The target is a helix-turn-helix protein from Pelotomaculum: MRPTALKLARIKAGLRQNEVSSATGIAITTLSRLENRKARPSLMVLQKLSKVLNTPLDQLAQDYPIKEAQ

The starting binder is a nanobody: QVQLQESGGGLVQAGGSLRLSCTVSGRIPSDAIMGWFRQAAGKGREFVAAMEWASDNTYHTDSVKGRFTISKDSAKNTMYLQMNSLKPEDTAVYYCAHFDDYYDDGSYTSDRNWGQGTQVTVSS

A model of the two together, with the target as the first chain:
Amino acid sequence: MRPTALKLARIKAGLRQNEVSSATGIAITTLSRLENRKARPSLMVLQKLSKVLNTPLDQLAQDYPIKEAQ
Amino acid sequence: QVQLQESGGGLVQAGGSLRLSCTVSGRIPSDAIMGWFRQAAGKGREFVAAMEWASDNTYHTDSVKGRFTISKDSAKNTMYLQMNSLKPEDTAVYYCAHFDDYYDDGSYTSDRNWGQGTQVTVSS
């Protein structure tokens, strides 16, 4: 399965998950779930990640399309 | 634990070629992404290229597309960066890197996910 845009952005920034976690306050387990498509980020989480990873928010959001609740 | 060692750097004239190697000791997870970064004097470390270890998918920064090729030899646990058409702007210390999704023992030091670096110098 292709890596998420979030995972690629982190790798291109040269940051480990723990470094992103420390800079954003997002728990490392949450970050891991986001990178593996096992969770959906809130807008606030996307804003923090966009700033730390110097990556447009819409690029980070592409792997988490809006869906109806099931 | 994964340890990384770069080699293959040196002095080369503009237009020349070099192949860098990154030997990995330890187990590489099937979902690993391995990469190359570089740091010029007085600048921050910047992304050059990466590959998905289990597949042939590769990623390059725009300034090296068409000139640099990342590849691997899985039997030797070795990643390569073939650098062609070298320019003075490519002068830097080159690092290979491995980015784990999670460490469970507090090993967050840069030594754990970066090699020692190999100097590439491109003269005009």
């Amino acid at each position: 399965m292709r890596p998420t845009a979030l995972k690629l952005a982190r790798i291109k920034a040269g940051l480990r998950q723990n470094e992103v976690s420390s800079a954003t306050g997002i728990a490392i387990t949450t970050l891991s779930r986001l990178e593996n498509r096992k969770a959906r980020p809130s807008l606030m989480v996307l804003q923090k990640l966009s700033k730390v990873l110097n990556t447009p928010l819409d690029q980070l959001a592409q792997d988490y399309p809006i869906k109806e609740a099931q | 634990q994964v340890q990384l060692q770069e080699s293959g750097g040196g002095l080369v004239q503009a237009g020349g070629s070099l192949r860098l190697s990154c030997t990995v000791s330890g187990r590489i997870p099937s979902d690993a992404i391995m990469g190359w970064f570089r740091q010029a004097a007085g600048k921050g470390r910047e992304f050059v290229a990466a590959m998905e270890w289990a597949s042939d998918n590769t990623y390059h920064t725009d300034s090296v597309k068409g000139r640099f090729t990342i590849s691997k030899d899985s039997a030797k646990n070795t990643m390569y960066l073939q650098m062609n058409s070298l320019k003075p702007e490519d002068t830097a210390v080159y690092y290979c890197a491995h980015f784990d999704d999670y460490y469970d023992d507090g090993s967050y030091t840069s030594d754990r996910n970066w090699g020692q670096g190999t100097q590439v110098t491109v003269s005009s």

The site runs from the target's N-terminal loop through a helix bearing K7, L8 and I11, around the G14–R16 loop, and onto neighboring helices. Residues are numbered sequentially along each chain, without an antibody scheme. All structures and changes in binding are computed, not measured. Each round makes replacements in the parent, the best nanobody so far.

Problem: What does P29F/N57R/D104Y/T109S do? Only T109 reaches the target, grazing its R16.

Solution: It comes out ahead in the prediction and becomes the parent. The pose shifts, R57 rests against target R2, and binder S110 and R112 hydrogen-bond to the target's backbone. F29 and Y104 find no lasting contact. The new fit may explain the gain, but no single replacement can claim it.

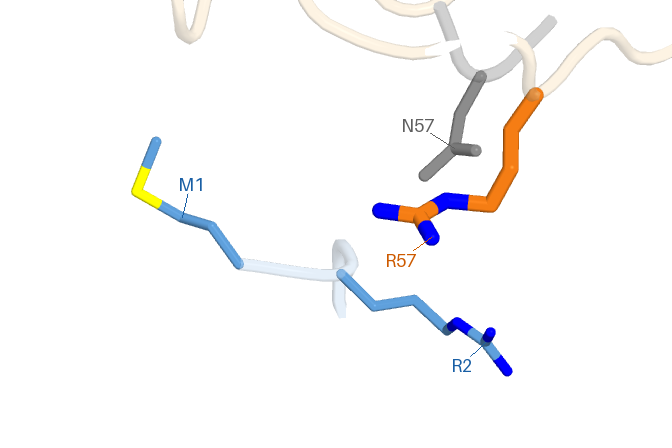
N57R beside target M1 and R2, with the old side chain gray, the new one orange and target residues blue. These views use one predicted model apiece and draw its polar contacts as dashes; the text follows the consensus of the predictions, so the two can differ.

Problem: How does D31N/A32S/Y102Q fare? D31 brushes target K7, while A32 and Y102 have no regular partner.

Solution: The prediction hardly moves, so the parent stays. N31 still brushes K7 and the others remain unengaged, which probably explains why the changes are tolerated.

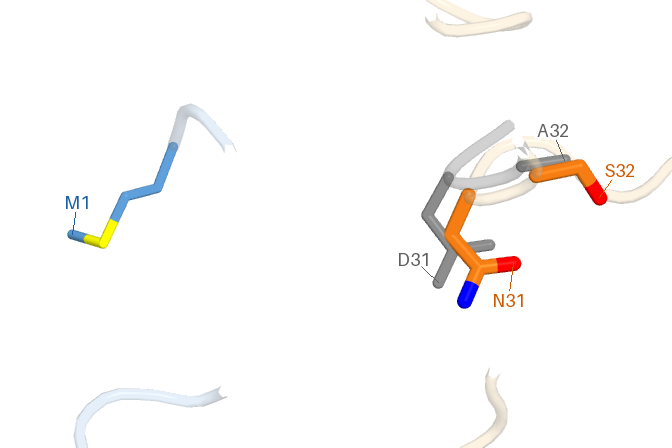
D31N and A32S with target M1.

Problem: What about I33S/Y59W/F99Y/S110W? I33 contacts target P3 and I11, Y59 meets L8, F99 covers I11 and G14, and S110 bonds to the backbone of Q17.

Solution: The set is predicted to be very damaging, and no reliable pose emerges. Serine offers less nonpolar surface and the other three add bulk, so both gaps and crowding are plausible.

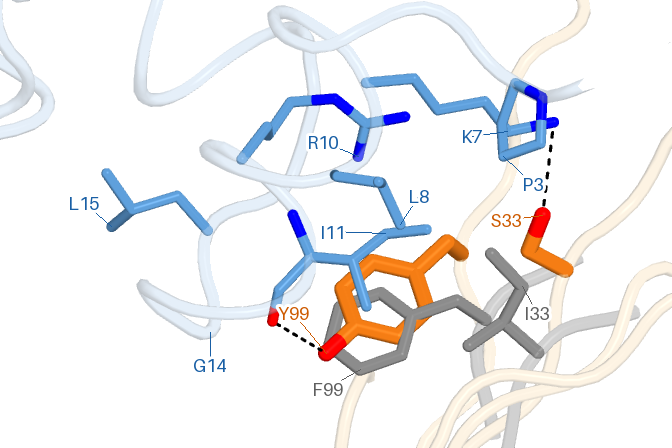
F99Y and I33S among target P3, K7, L8, I11 and G14.

Problem: What follows from F99V/Y108T/S109T? F99 lies on target I11 and G14, Y108 on I28, T29 and S32, and S109 just reaches Q17.

Solution: This variant falls far behind in the prediction and cannot be placed with confidence. Trading two aromatic rings for short, branched side chains may leave both patches poorly covered.

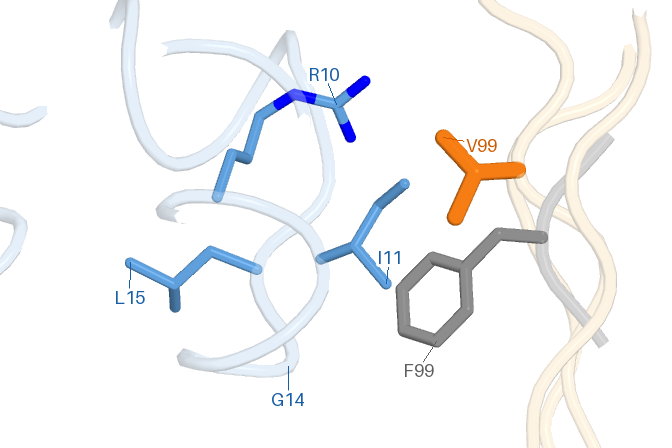
F99V with target R10, I11, G14 and L15.

Problem: Where does D31N/R57N/F99L lead? D31 skims target K7, R57 leans on R2, and F99 sits over I11 and G14.

Solution: It is predicted to destabilize the complex greatly. L99 keeps the same partners, but the pose moves, N57 loses R2, and binder D101 loses its salt bridge to target R10. D31N was tolerated earlier, so suspicion falls on the other two.

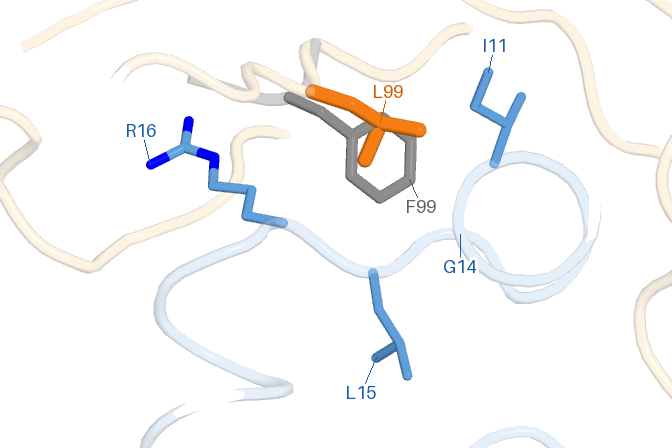
F99L near target I11 and G14–R16, with the old binder laid onto the new pose.

Problem: What happens with D31R/Y59L/Y103R? D31 grazes target K7, Y59 touches L8, and Y103 spreads across S32, R33, N36 and K38.

Solution: The predicted damage is large. L59 retains L8 and adds K12, but R103 lets go of the target. Losing the ring's broad contact may be costly, and extra arginines could be unwelcome on this basic surface.

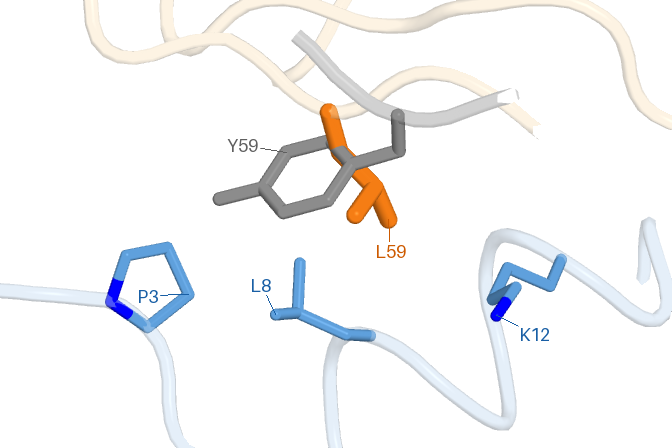
Y59L beside target P3, L8 and K12.

Problem: And Y59M/Y103D/Y108N? These tyrosines respectively contact target L8, the S32–K38 stretch, and I28, T29 and S32.

Solution: The design comes out far behind in the prediction. M59 reaches L8 and K12, but D103 only skims S32 and N108 disengages. With either charge at binder position 103 faring badly, lost aromatic surface is a likelier common cause than charge.

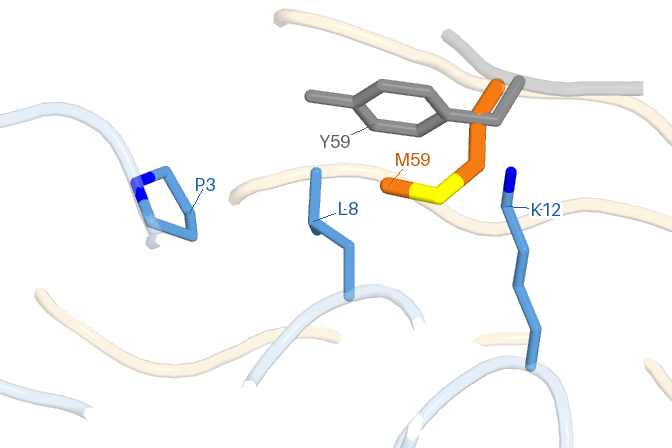
Y59M beside target P3, L8 and K12.

Problem: What comes of E52F/F99M/S110T? E52 touches target P3, F99 covers I11 and G14, and S110 hydrogen-bonds to Q17's backbone.

Solution: Strong destabilization is predicted, even though F52 spreads onto target K7, L8 and I11 and M99 keeps its partners. T110 loses Q17, and binder I33 comes off target P3. The new ring may disturb existing packing, though the contacts don't readily explain so large a drop.

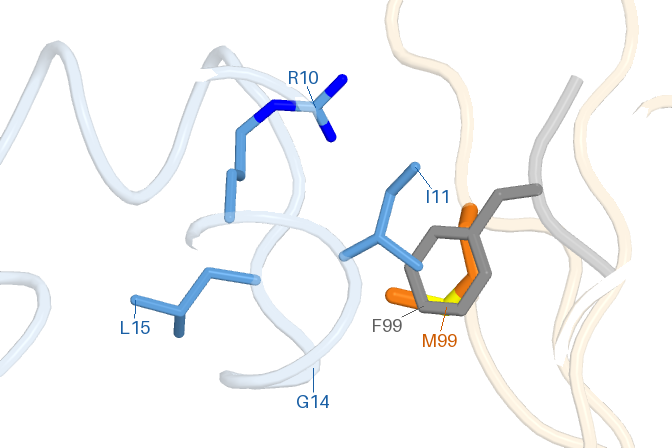
F99M with target R10, I11, G14 and L15.

Problem: How does D31N/Y102Q/R112S compare? D31 brushes target K7 and Y102 is unengaged. R112 bonds to G14's backbone, lies against R16 and forms a salt bridge with E19.

Solution: The trio is predicted to be advantageous and is carried forward. S112 gives up the salt bridge but bonds to target R16 through its backbone. Binder D101 gains a bond to Q17's backbone and moves away from the like-charged E35. The first two replacements changed little alongside A32S, which points to R112S without isolating it.

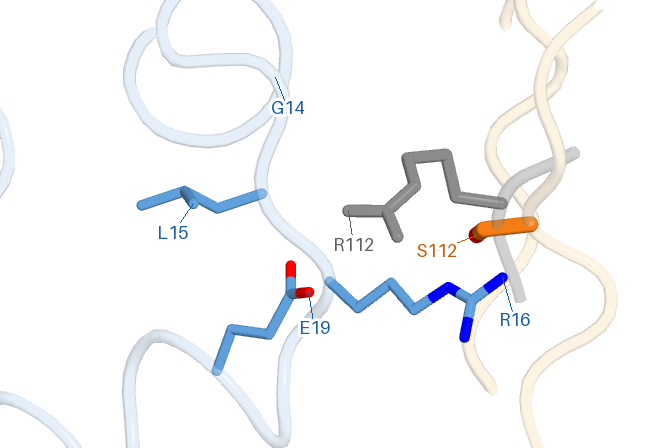
R112S with target G14, L15, R16 and E19.

Problem: What is the effect of N31I/I33T/Y59F/S110P? N31 and S110 lightly touch target K7 and R16, respectively. I33 nestles against P3, K7 and I11, and Y59 against L8.

Solution: The prediction puts it far behind, with no dependable pose. Threonine may be too polar for the patch beneath I33, or proline may distort CDR3, the binder's third binding loop.

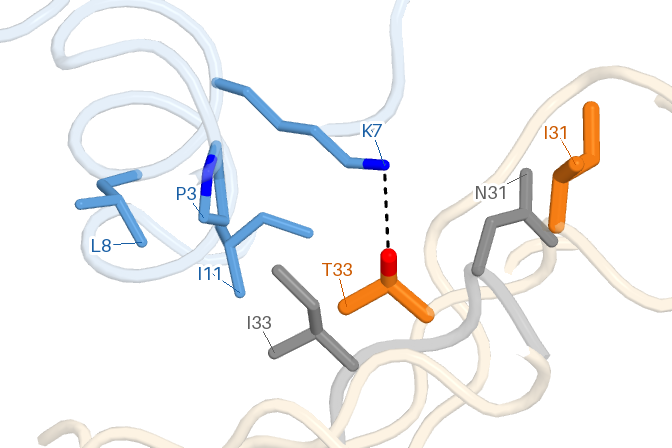
I33T and N31I near target P3, K7, L8 and I11.

Problem: What does Y59Q/F99I/Y108R/S112N bring? Y59 meets target L8, and F99 meets I11 and G14. Y108 contacts Q17 and I28 and hydrogen-bonds to N18, while S112 bonds to R16.

Solution: These replacements are predicted to be highly damaging and leave the pose uncertain. Three aromatic rings go at once, plausibly stripping away too much packing.

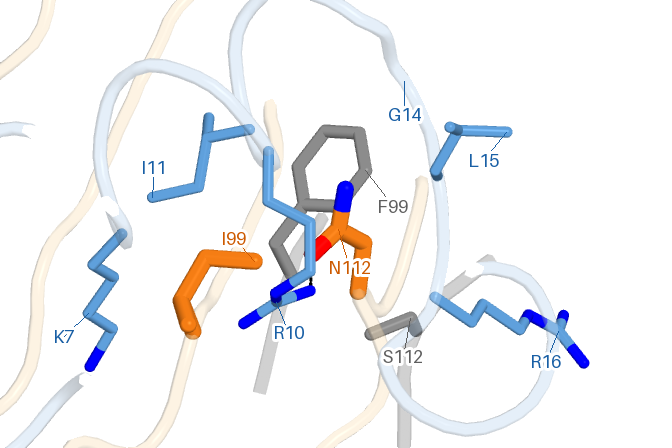
F99I and S112N near target R10, I11 and G14–R16.

Problem: How does S55G/D100G/Y108R turn out? S55 and D100 have no consistent target partner, whereas Y108 contacts target Q17, N18 and I28.

Solution: It is predicted to stabilize the complex and becomes the parent. R108 bonds through its backbone to target R16, binder F99 extends onto L15, and binder D101 hydrogen-bonds to Q17 and S32. Glycine at 100 may let CDR3 settle differently, though the credit cannot be divided. Y108R is evidently acceptable in this company.

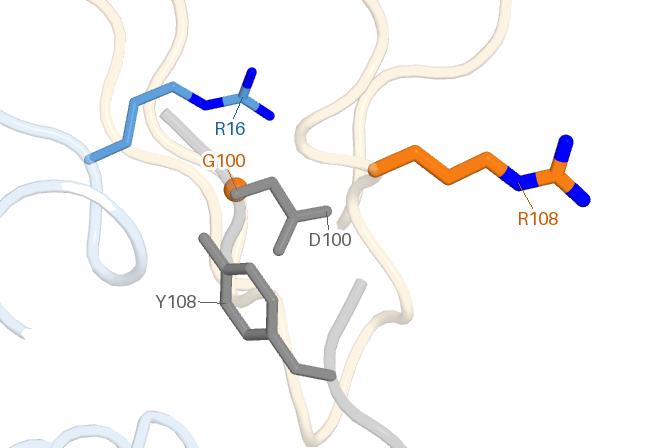
Y108R and D100G with target R16, the old binder laid onto the new pose.

Problem: What about Q102T/Y103T/S109D? Q102 now hydrogen-bonds to target Q17 and N18, Y103 lies on T29 and S32, and S109 touches N18.

Solution: The variant trails by a wide margin in the prediction. Both threonines make only glancing contact. D109 bonds through its backbone to target R16, but binder S107 and R108 lose their bonds there. Threonine is probably too short to stand in for either residue.

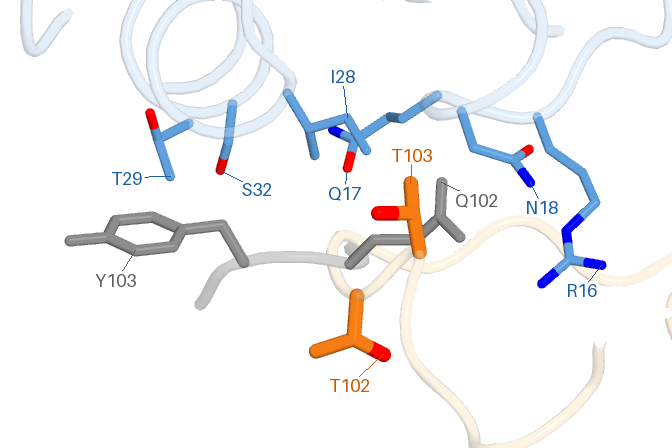
Q102T and Y103T among target R16–N18, I28, T29 and S32.

Problem: Where does R57E/F99L/Y103N/Y104S land? R57 contacts target R2, F99 covers I11, G14 and L15, and the tyrosines together span T29, S32, R33 and N36.

Solution: It lands far behind in the prediction, in a shifted pose. L99 keeps its partners, but E57 leaves R2 despite their opposite charges, and N103 and S104 abandon the tyrosines' helix. Losing that aromatic cover likely contributes.

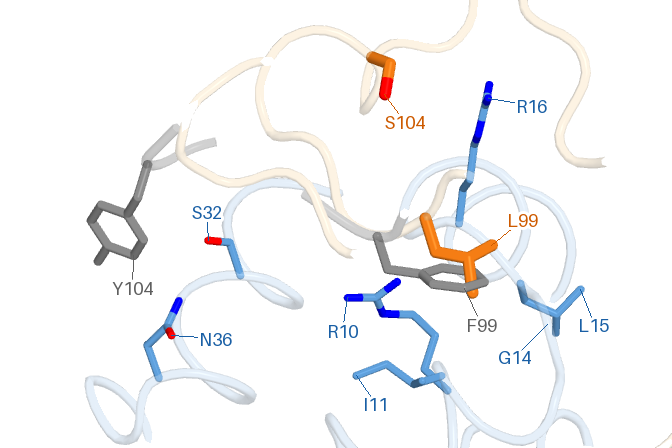
F99L and Y104S near target I11, G14–R16, S32 and N36.

Problem: What does A50N/R57G/S107T do? A50 grazes target I11, R57 rests on R2, and S107 hydrogen-bonds to R16.

Solution: Severe destabilization is predicted, and no trustworthy pose is found. Asparagine may crowd the nonpolar I11, while glycine has no side chain to offer R2.

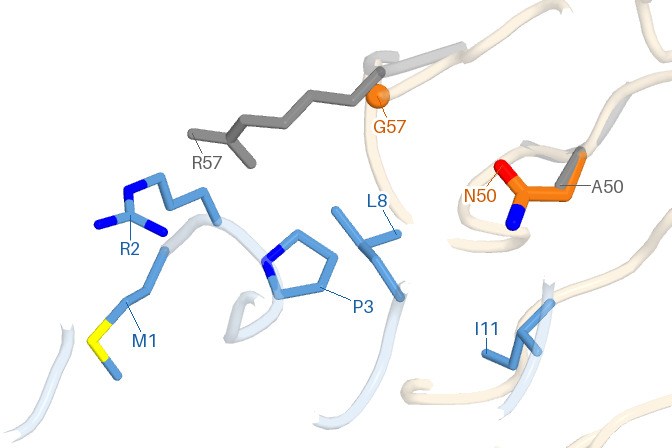
R57G and A50N near target R2, P3 and I11, with the variant laid onto the earlier design's pose.

Problem: How does I33S/Y59G/F99P/S109D fare? I33, Y59 and F99 together cover target P3, K7, L8, I11, G14 and L15, and S109 touches N18.

Solution: The set is predicted to be deeply damaging, leaving no convincing pose. Shrinking those three side chains probably dismantles the hydrophobic center of the interface.

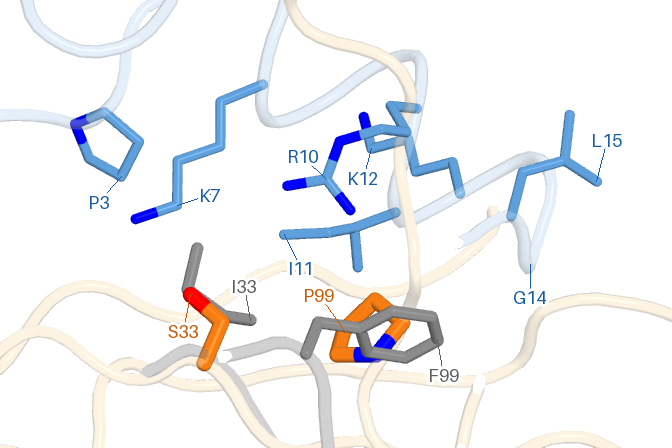
I33S and F99P near target P3, K7, I11, G14 and L15, with the variant laid onto the earlier design's pose.

The best design comes from round 12 and combines the replacements of rounds 1, 9 and 12. It comes out far ahead of the start in the prediction, with a confidently modelled interface: QVQLQESGGGLVQAGGSLRLSCTVSGRIFSNAIMGWFRQAAGKGREFVAAMEWAGDRTYHTDSVKGRFTISKDSAKNTMYLQMNSLKPEDTAVYYCAHFGDQYYDGSRSSDSNWGQGTQVTVSS

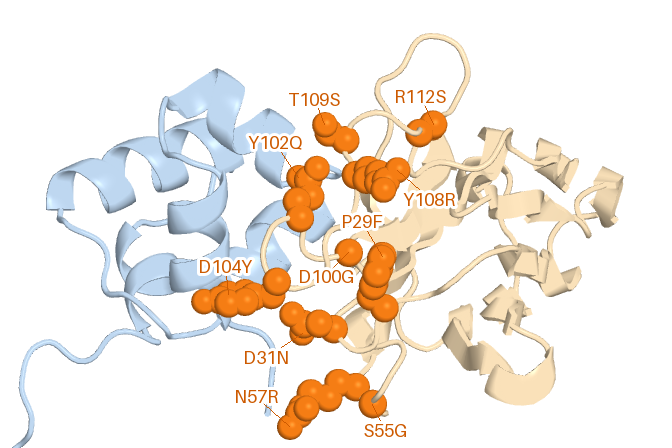
The final complex, with the target pale blue, the binder pale orange and side chains that differ from the start as orange spheres.

The predictions favor hydrophobic cover for the target's first helix and following loop: binder I33 on P3, K7 and I11, Y59 on L8, and F99 on I11, G14 and L15. They also favor the binder's long R57 against target R2, and its Y103 and Y104 rings along the target's T29–N36 helix.

Target R16, Q17 and N18 appear to want hydrogen bonds, supplied by the binder's polar D101, Q102 and S107 and the backbone of R108 and D111. Positions 100, 108 and 112 accept new side chains within the designs predicted to improve.

The predictions argue against replacing binder I33, R57, Y59, F99 or Y103, even with something similar. Every variant that did so fell far behind, although each carried other replacements too, so the cost at any one position remains an inference.